Mutating a minibinder against an actinomycete GntR family regulator

The target was a GntR family DNA-binding transcriptional regulator from Actinomycetes.

Target sequence: MAGRRRIDPPSLVQLAAQELRRMILAGELAPGERLIEERLTEELGISRPPLREAMRTLQHEGLVEITPRRGASVTRLADSDVVEILTLRSALERLAVEMGIPVTDPARLARCRSALAEMERCAERADRAQLVERGYEFHRAIVGLADHRRLEGIYDSLHQQLLWCMAMNLHTREHYYEDLATHVARHRDLLDLIEAGDPGAVLDALANHGERSFTHGFQQPQQEPATATGTAATDTTATTAPDAPDAVSR

Starting minibinder: GSSEIALEDEKEFKKKMEKKLKFYQKALEDVKNSGDEDSEEEIEELEEIIQFYENFIKVLDEMIEKLENQ

Folding the sequences together gives this model.
């Protein structure tokens, strides 16, 4: 095998995995949806062997489940799993802010800026899947402000679960759904606070950066969400939500 | 400008989601009409998938309306 090339083109397996991941993160494939090989081979223009290898790659990433009875499907997360993932993320990010702000190393801040710039480019192109991935990188850069290796390692272990939770938030929120530019502007606002160097202000902003709409959409899919919009005092409708801000605002 | 591009992209994406919804609504109907006593789990799975696409379309409708009123 002469695999010493510096840059090889992506294999067919890699391209198939990239496209399936894009479809999942963009919301084109729903949680629990079966991955029908006949349709995907036709849609992707590939044979079954590379498709199956791509699905195994996504299984290792946690985006696909493969079982003998059902075959391959998009991973489902129960509402309780989503709550656990997001509360853990919130705790880790709060710790990173408390330790890392005001930022003393310009390189750490530069990583936050670079990640936001990538989000801006993705939003301009309406690239929802990449916006999810770059959004993760922005939050990962915030965690990096602490320069805390074990904190970073724990955060990294949540990578694929967080990507999926973030994708669901971006695509399915009824009340807090916003155009992609508005979504990125909220992240710009958060970066401005980080640069200002007041950890209390950043912690408050993180508390309001919430994933509340994601769980709301899954928990009450058919119910009229009377609190989804419509009160001038949205803080009143948010006060009883299972929102990290209640824990943070103390 | 760029807001018109976003509007057209969201409308096209909504059409994709609507096709997915119709497909799964038909699949659910077919499973229910088969009379198979062992179909309860499949019905639940299809109902969850349908709910996901219904919620997604509702969110896209709200975004499209907002963009059209800019």
């Amino acid at each position: 095998m002469a695999g010493r090339r510096r840059i090889d083109p992506p294999s067919l397996v890699q391209l198939a995995a990239q496209e399936l991941r894009r479809m999942i993160l963009a919301g084109e494939l729903a949680p629990g949806e079966r991955l029908i090989e006949e349709r995907l081979t036709e849609e992707l223009g590939i044979s079954r062997p590379p498709l199956r290898e791509a699905m195994r790659t996504l299984q290792h990433e946690g985006l696909v489940e493969i079982t003998p009875r059902r075959g391959a499907s998009v991973t489902r997360l129960a509402d309780s799993d989503v709550v656990e993932i997001l509360t853990l993320r919130s705790a880790l990010e709060r710790l990173a802010v408390e330790m890392g702000i005001p930022v003393t190393d310009p390189a750490r801040l530069a990583r936050c800026r670079s990640a936001l710039a990538e989000m801006e480019r993705c939003a301009e192109r309406a690239d929802r899947a990449q916006l999810v991935e770059r959004g993760y990188e922005f939050h990962r850069a915030i965690v990096g402000l602490a320069d805390h290796r074990r904190l970073e390692g724990i955060y990294d272990s949540l990578h694929q679960q967080l990507l999926w939770c973030m994708a669901m938030n971006l695509h399915t929120r009824e009340h807090y759904y916003e155009d992609l530019a508005t979504h990125v502007a909220r992240h710009r606002d958060l970066l401005d606070l980080i640069e200002a160097g007041d950890p209390g202000a950043v912690l408050d902003a993180l508390a309001n950066h919430g994933e509340r709409s994601f769980t709301h959409g899954f928990q009450q899919p058919q119910q009229e969400p009377a609190t989804a919009t419509g009160t001038a005092a949205t803080d009143t409708t948010a006060t009883t939500a299972p929102d990290a801000p209640d824990a943070v605002s103390r | 400008g760029s807001s018109e591009i976003a509007l057209e992209d969201e409308k096209e994406f909504k059409k994709k989601m609507e096709k997915k919804l119709k497909f799964y609504q038909k699949a659910l109907e077919d499973v229910k009409n088969s009379g198979d006593e062992d179909s309860e789990e499949e019905i639940e799975e299809l109902e969850e998938i349908i709910q996901f696409y219904e919620n997604f379309i509702k969110v896209l409708d709200e975004m499209i309306e907002k963009l059209e009123n800019q």

Every structure here, and every gain, loss or lack of effect, was estimated by computation rather than measured.

Round 1. E10K, in the binder's first helix, made predicted binding weaker. Glu10 had formed a salt bridge with the target's Arg128, and with lysine there the complex could not be modelled reliably. The charge reversal probably turned an attraction to that arginine into repulsion, so Glu10 stayed.

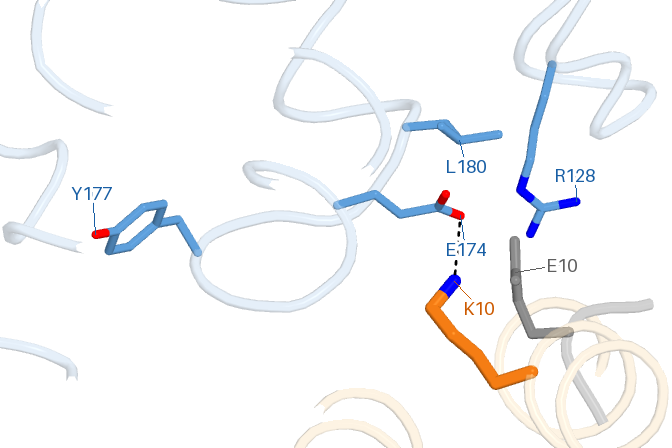
E10K near target Arg128, Glu174, Tyr177 and Leu180, with the old side chain gray, the new one orange and target residues blue. Dashes in these pictures mark polar contacts in a single prediction; the text follows the consensus of the predictions, so the two can differ.

Round 2. With N55Q, in the second helix, predicted binding was about the same. Asn55 had only grazed the target's Glu174, and the longer glutamine only grazed Thr172 and Tyr176. The binder shifted, its Val59 trading target Tyr177 for His175 and its Lys58 losing a salt bridge to Glu174. Neither amide seemed to contribute much, and the parent sequence was kept.

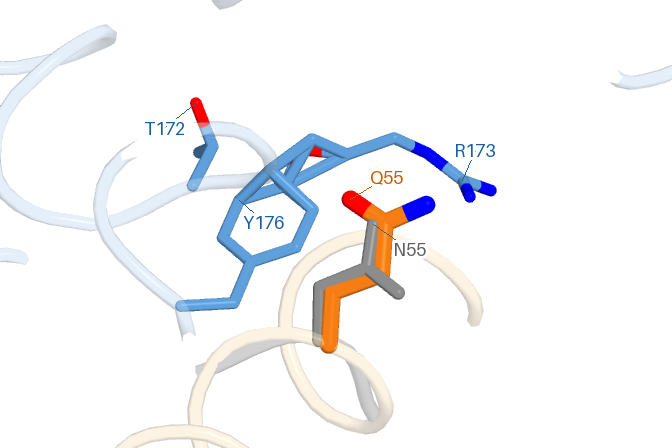
N55Q with target Thr172, Arg173 and Tyr176, the old binder superimposed on the new pose.

Round 3. K20E, in the first helix, gave far weaker predicted binding. Lys20 had hydrogen bonded to the backbone of the target's Glu28 and formed a salt bridge with Glu33. The mutant had no dependable pose, but a carboxylate would be expected to repel this acidic loop, which suited the positive charge of lysine. The mutation was dropped.

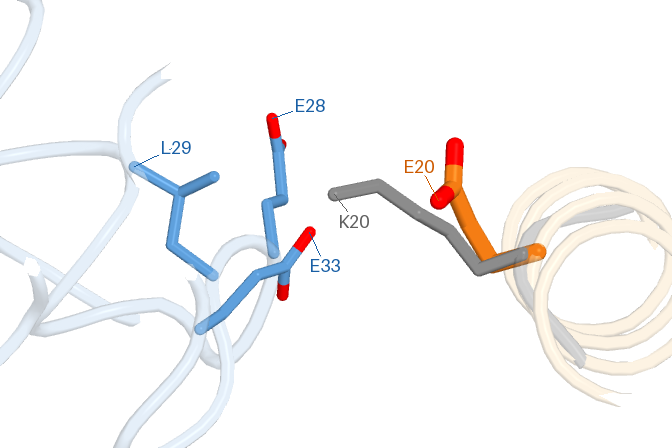
K20E with target Glu28, Leu29 and Glu33, the mutant superimposed on the earlier design's pose.

Round 4. F56L left predicted binding essentially unchanged. Phe56, on the second helix, had rested against the target's Gly27 and His171, and leucine did likewise. Glycine has no side chain, so it leaves backbone exposed for a bulky neighbor to cover, and an aromatic ring was apparently not required for that. The parent sequence retained Phe56.

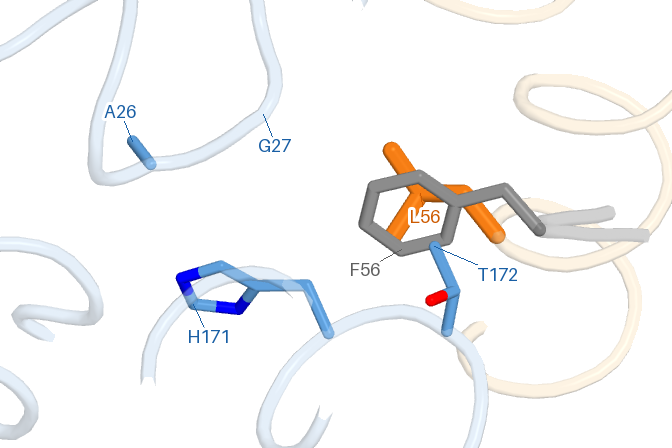
F56L beside target Ala26, Gly27, His171 and Thr172.

Round 5. Predicted binding also held level with F13M, in the first helix. Phe13 had lain against the target's Glu28 and Arg128, whereas methionine kept only Glu28. The pose moved, separating binder Lys58 from target Glu174 and binder Val59 from target Tyr177. A flexible hydrophobic side chain seemed an adequate substitute for the ring, but it was not adopted.

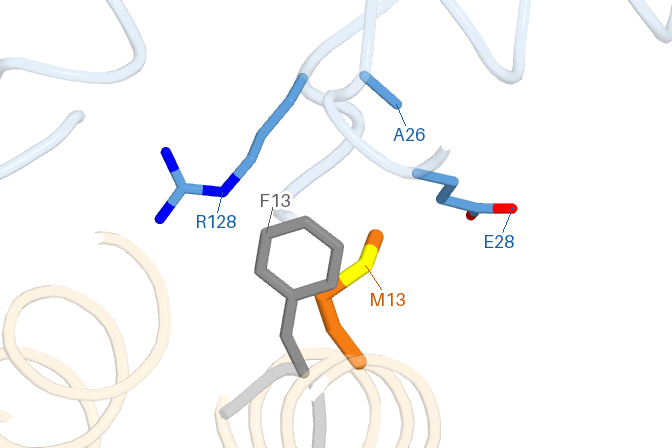
F13M beside target Ala26, Glu28 and Arg128.

Round 6. D9N, in the first helix, made predicted binding far stronger. Asp9 had hardly reached the target's Arg125, while asparagine hydrogen bonded to its backbone. The side chains are nearly the same size, but an amide can donate a hydrogen bond to a backbone carbonyl and a carboxylate cannot, which may explain the gain. The binder also resettled: Ile5 met target Arg125, Tyr53 packed against Glu33, and Glu10 came near the like-charged Glu174. Its Phe52, Lys58 and Val59 lost contact with target Thr172, Glu174 and Tyr177, respectively. This mutant became the parent sequence.

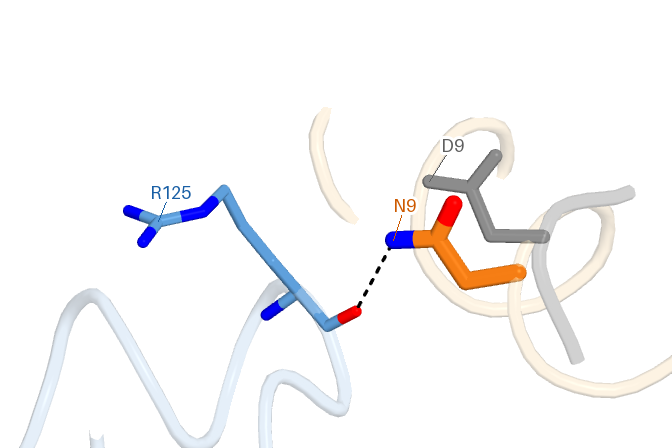
D9N with target Arg125, the old binder superimposed on the new pose.

Round 7. F56V resulted in weaker predicted binding. In the new parent sequence, Phe56 of the second helix lay against the target's Gly27, Arg128 and His171, but valine merely brushed His171. Since leucine had been tolerated earlier, valine was probably too short to span this patch. New packing between binder Met63 and target Leu180 did not compensate, and Phe56 stayed.

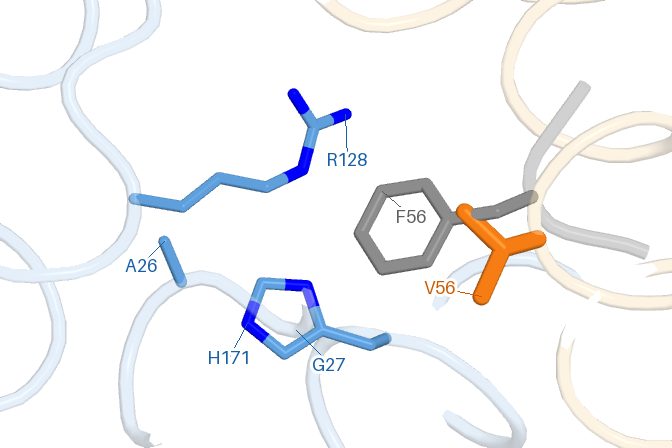
F56V among target Ala26, Gly27, Arg128 and His171.

Round 8. Predicted binding was stronger with Y53K, in the second helix. Tyr53 had hydrogen bonded to the target's Glu33 and the backbone of Glu28 and Ala30, while packing against Ala30 and Glu33. Lysine kept the Glu28 backbone bond and formed a salt bridge with Glu33. Meanwhile, binder Lys20 exchanged its backbone hydrogen bond for salt bridges with target Glu28 and Glu43, binder Phe13 left target Arg128, and binder Glu10 moved away from target Glu174. Matching the loop's negative charge seemed to be worth more than the ring's packing. Y53K joined D9N in the parent sequence.

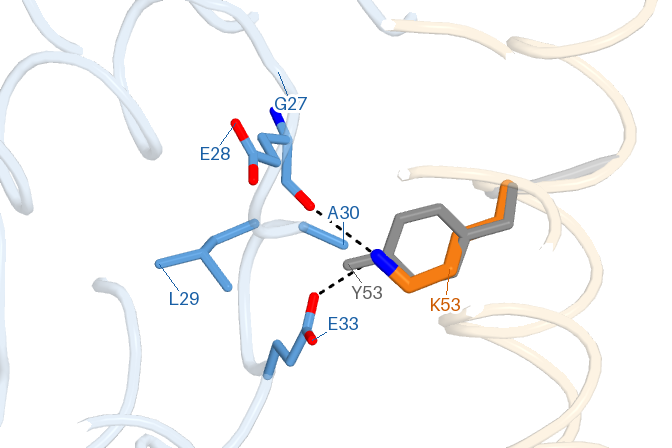
Y53K against target Gly27, Glu28, Leu29, Ala30 and Glu33.

Round 9. V59I made no real difference to predicted binding. Val59, late in the second helix, had leaned on the target's His175, and isoleucine reached Glu174 as well. There was room for the extra carbon, but covering a little more of this polar surface apparently earned little. Valine was retained.

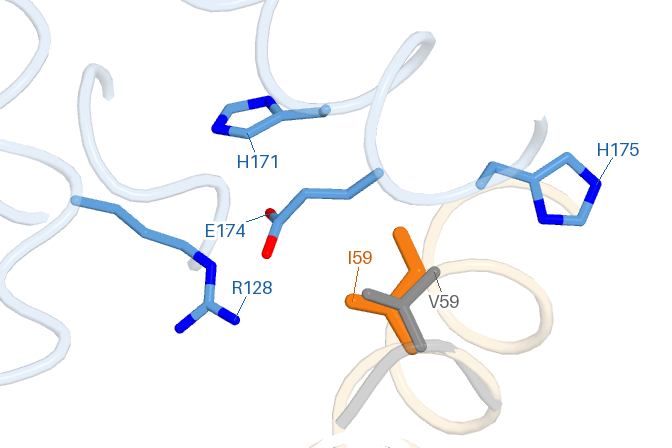
V59I near target Arg128, His171, Glu174 and His175.

Round 10. F56H led to weaker predicted binding. Histidine hydrogen bonded to the backbone of the target's Gly27, but gave up the packing that phenylalanine had supplied against Gly27, Arg128 and His171. The pose shifted, and over on the first helix Asn9 swapped its bond to the target's Arg125 backbone for one to Ala123, while Ala6 and Glu10 lost their packing on target Arg125 and Ala126. A polar ring seemed a poor replacement for hydrophobic bulk, so it was not kept.

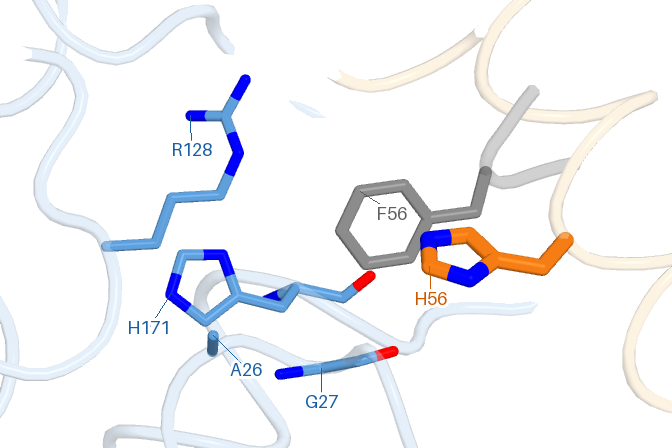
F56H among target Ala26, Gly27, Arg128 and His171.

Round 11. N9L left predicted binding far weaker. Leucine's side chain could not replace the hydrogen bond from Asn9 to the backbone of the target's Arg125, and it made only glancing contact there. Along the same helix, Ala6 came off target Arg125 and Phe23 off target Ile36. Both aspartate and leucine had now fared much worse than asparagine, suggesting that the amide's hydrogen bond mattered more than simply removing a charge. Asn9 stayed.

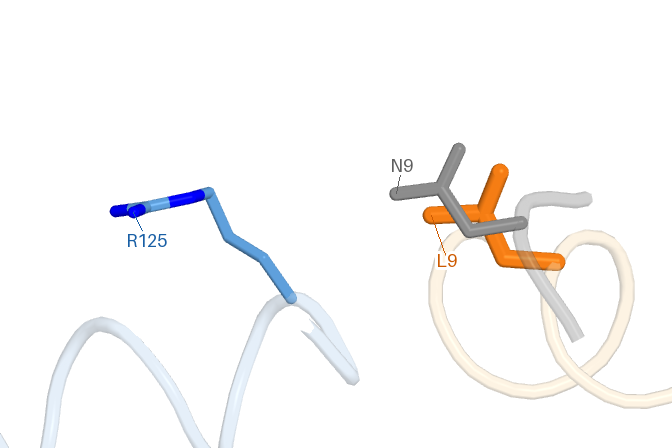
N9L beside target Arg125.

Round 12. With F56E, predicted binding was far weaker. Glutamate scarcely met the target's Gly27 and Arg173, abandoning the patch that Phe56 had covered. The binder moved, and although its Glu10 gained a hydrogen bond to target Tyr177, its Asn9 lost the bond to Arg125. A charged group is costly to strip of water, which probably made it especially unsuitable at a position that favored hydrophobic packing. The parent sequence was left as it was.

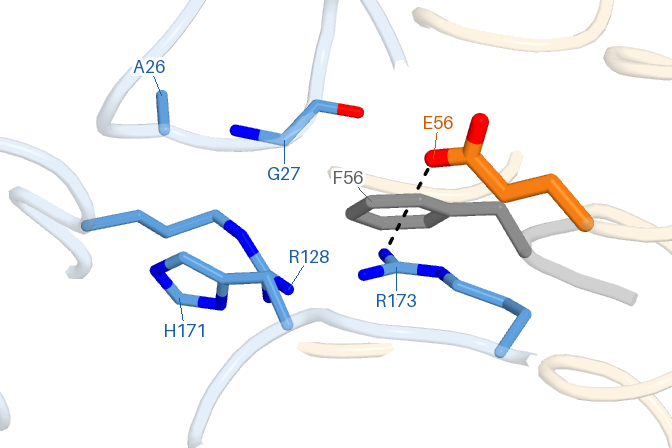
F56E with target Ala26, Gly27, Arg128, His171 and Arg173.

Round 13. E44Q, early in the second helix, produced stronger predicted binding. Neither glutamate nor glutamine had a lasting contact with the target. Elsewhere, binder Glu10 returned to the vicinity of target Glu174, and binder Met63 lost its packing on target Asp179. The mutation removed a negative charge from an acidic stretch of the binder, but the contacts did not explain the gain. E44Q was added to the parent sequence.

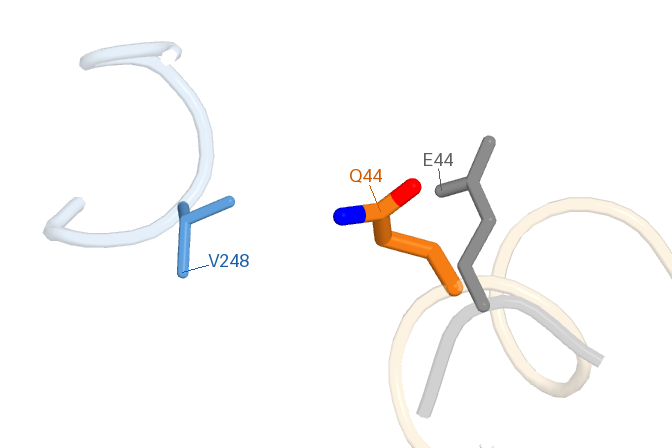
E44Q with target Val248.

Round 14. For E62R, predicted binding was about the same. Glu62, toward the end of the second helix, had no persistent partner, whereas the longer arginine hydrogen bonded to the backbone of the target's Glu174. At the rim of the interface, such a bond may barely repay the cost of holding a flexible side chain still. It was not carried forward.

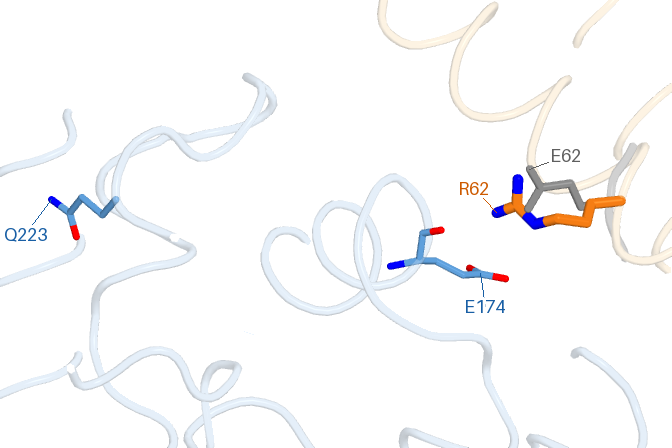
E62R with target Glu174 and Gln223.

Round 15. E48Q, in the second helix, had little effect on predicted binding. The salt bridge between Glu48 and the target's Arg76 became a hydrogen bond from glutamine to the same residue. A polar partner seemed to be enough for this arginine, with or without a charge. Glu48 remained.

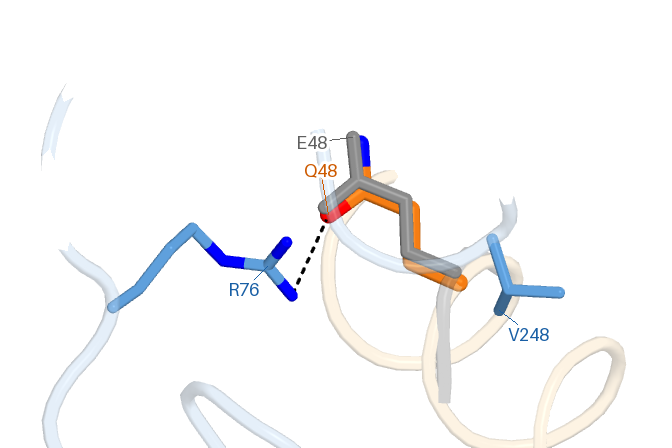
E48Q with target Arg76 and Val248.

Round 16. Predicted binding was weaker with E8R, in the first helix. Neither side chain held a steady contact with the target. Binder Lys20 and Met63 gained packing on target Glu28 and Asp179, and binder Glu10 drew away from target Glu174, none of which accounted for the loss. Arginine near a helix's positively polarized N-terminal end might have destabilized the binder itself, though that was only a guess. The mutation was discarded.

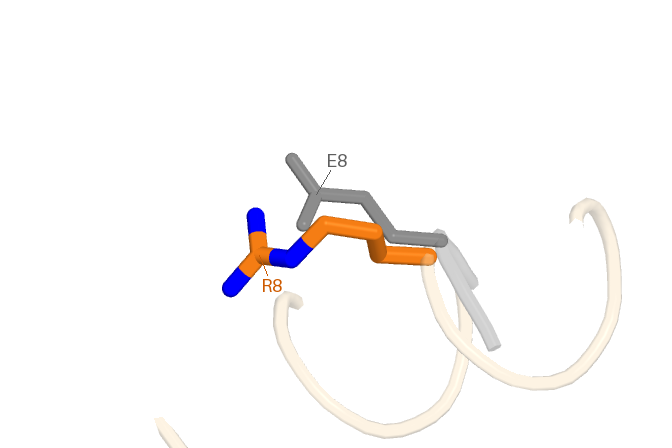
E8R, with no target residue close enough to be drawn.

The best design overall was D9N/Y53K/E44Q, from round 13. It had a confidently modelled interface and far stronger predicted binding than the starting minibinder.

Final sequence: GSSEIALENEKEFKKKMEKKLKFYQKALEDVKNSGDEDSEEEIQELEEIIQFKENFIKVLDEMIEKLENQ

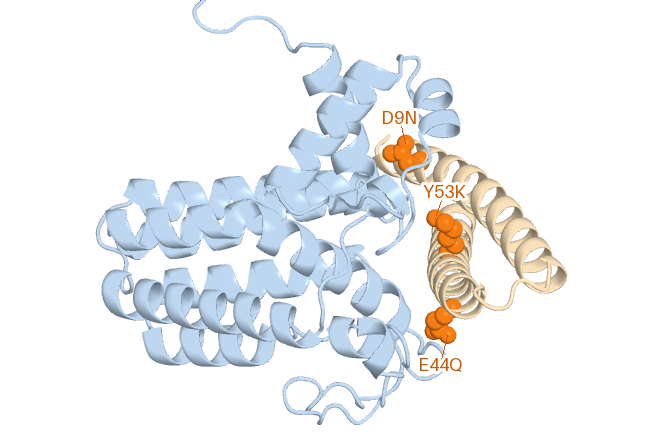
The whole final complex, with the target pale blue, the binder pale orange and the side chains that differ from the start as orange spheres.

For this target, the predictions favored positive charge facing the acidic loop around Glu28 and Glu33, supplied by binder Lys20 and Lys53. Along the first helix, they favored an amide at position 9 to bond with the target's Arg125 backbone, and glutamate at position 10 to pair with Arg128. Binder position 56 needed a large hydrophobic side chain over target Gly27 and His171, with phenylalanine serving throughout and leucine matching it in the starting design. Glutamine was preferred to glutamate at position 44, for reasons that remained unclear.

The modelled interface also included binder Phe23 against target Ile36 and Arg39, Tyr24 against Glu33, and Phe52 against Gly27, Ala30 and Pro31. Binder Glu41, Glu45 and Lys66 formed salt bridges with target Arg69, Arg70 and Asp179, respectively. None of these binder residues was mutated, so their importance was untested. Positions 13, 48, 55, 59 and 62 each tolerated the replacement tried, without a predicted gain.

The predictions argued against reversing the charge at binder position 10 or 20, placing aspartate or leucine at 9, using a short, polar or acidic side chain at 56, and putting arginine at 8.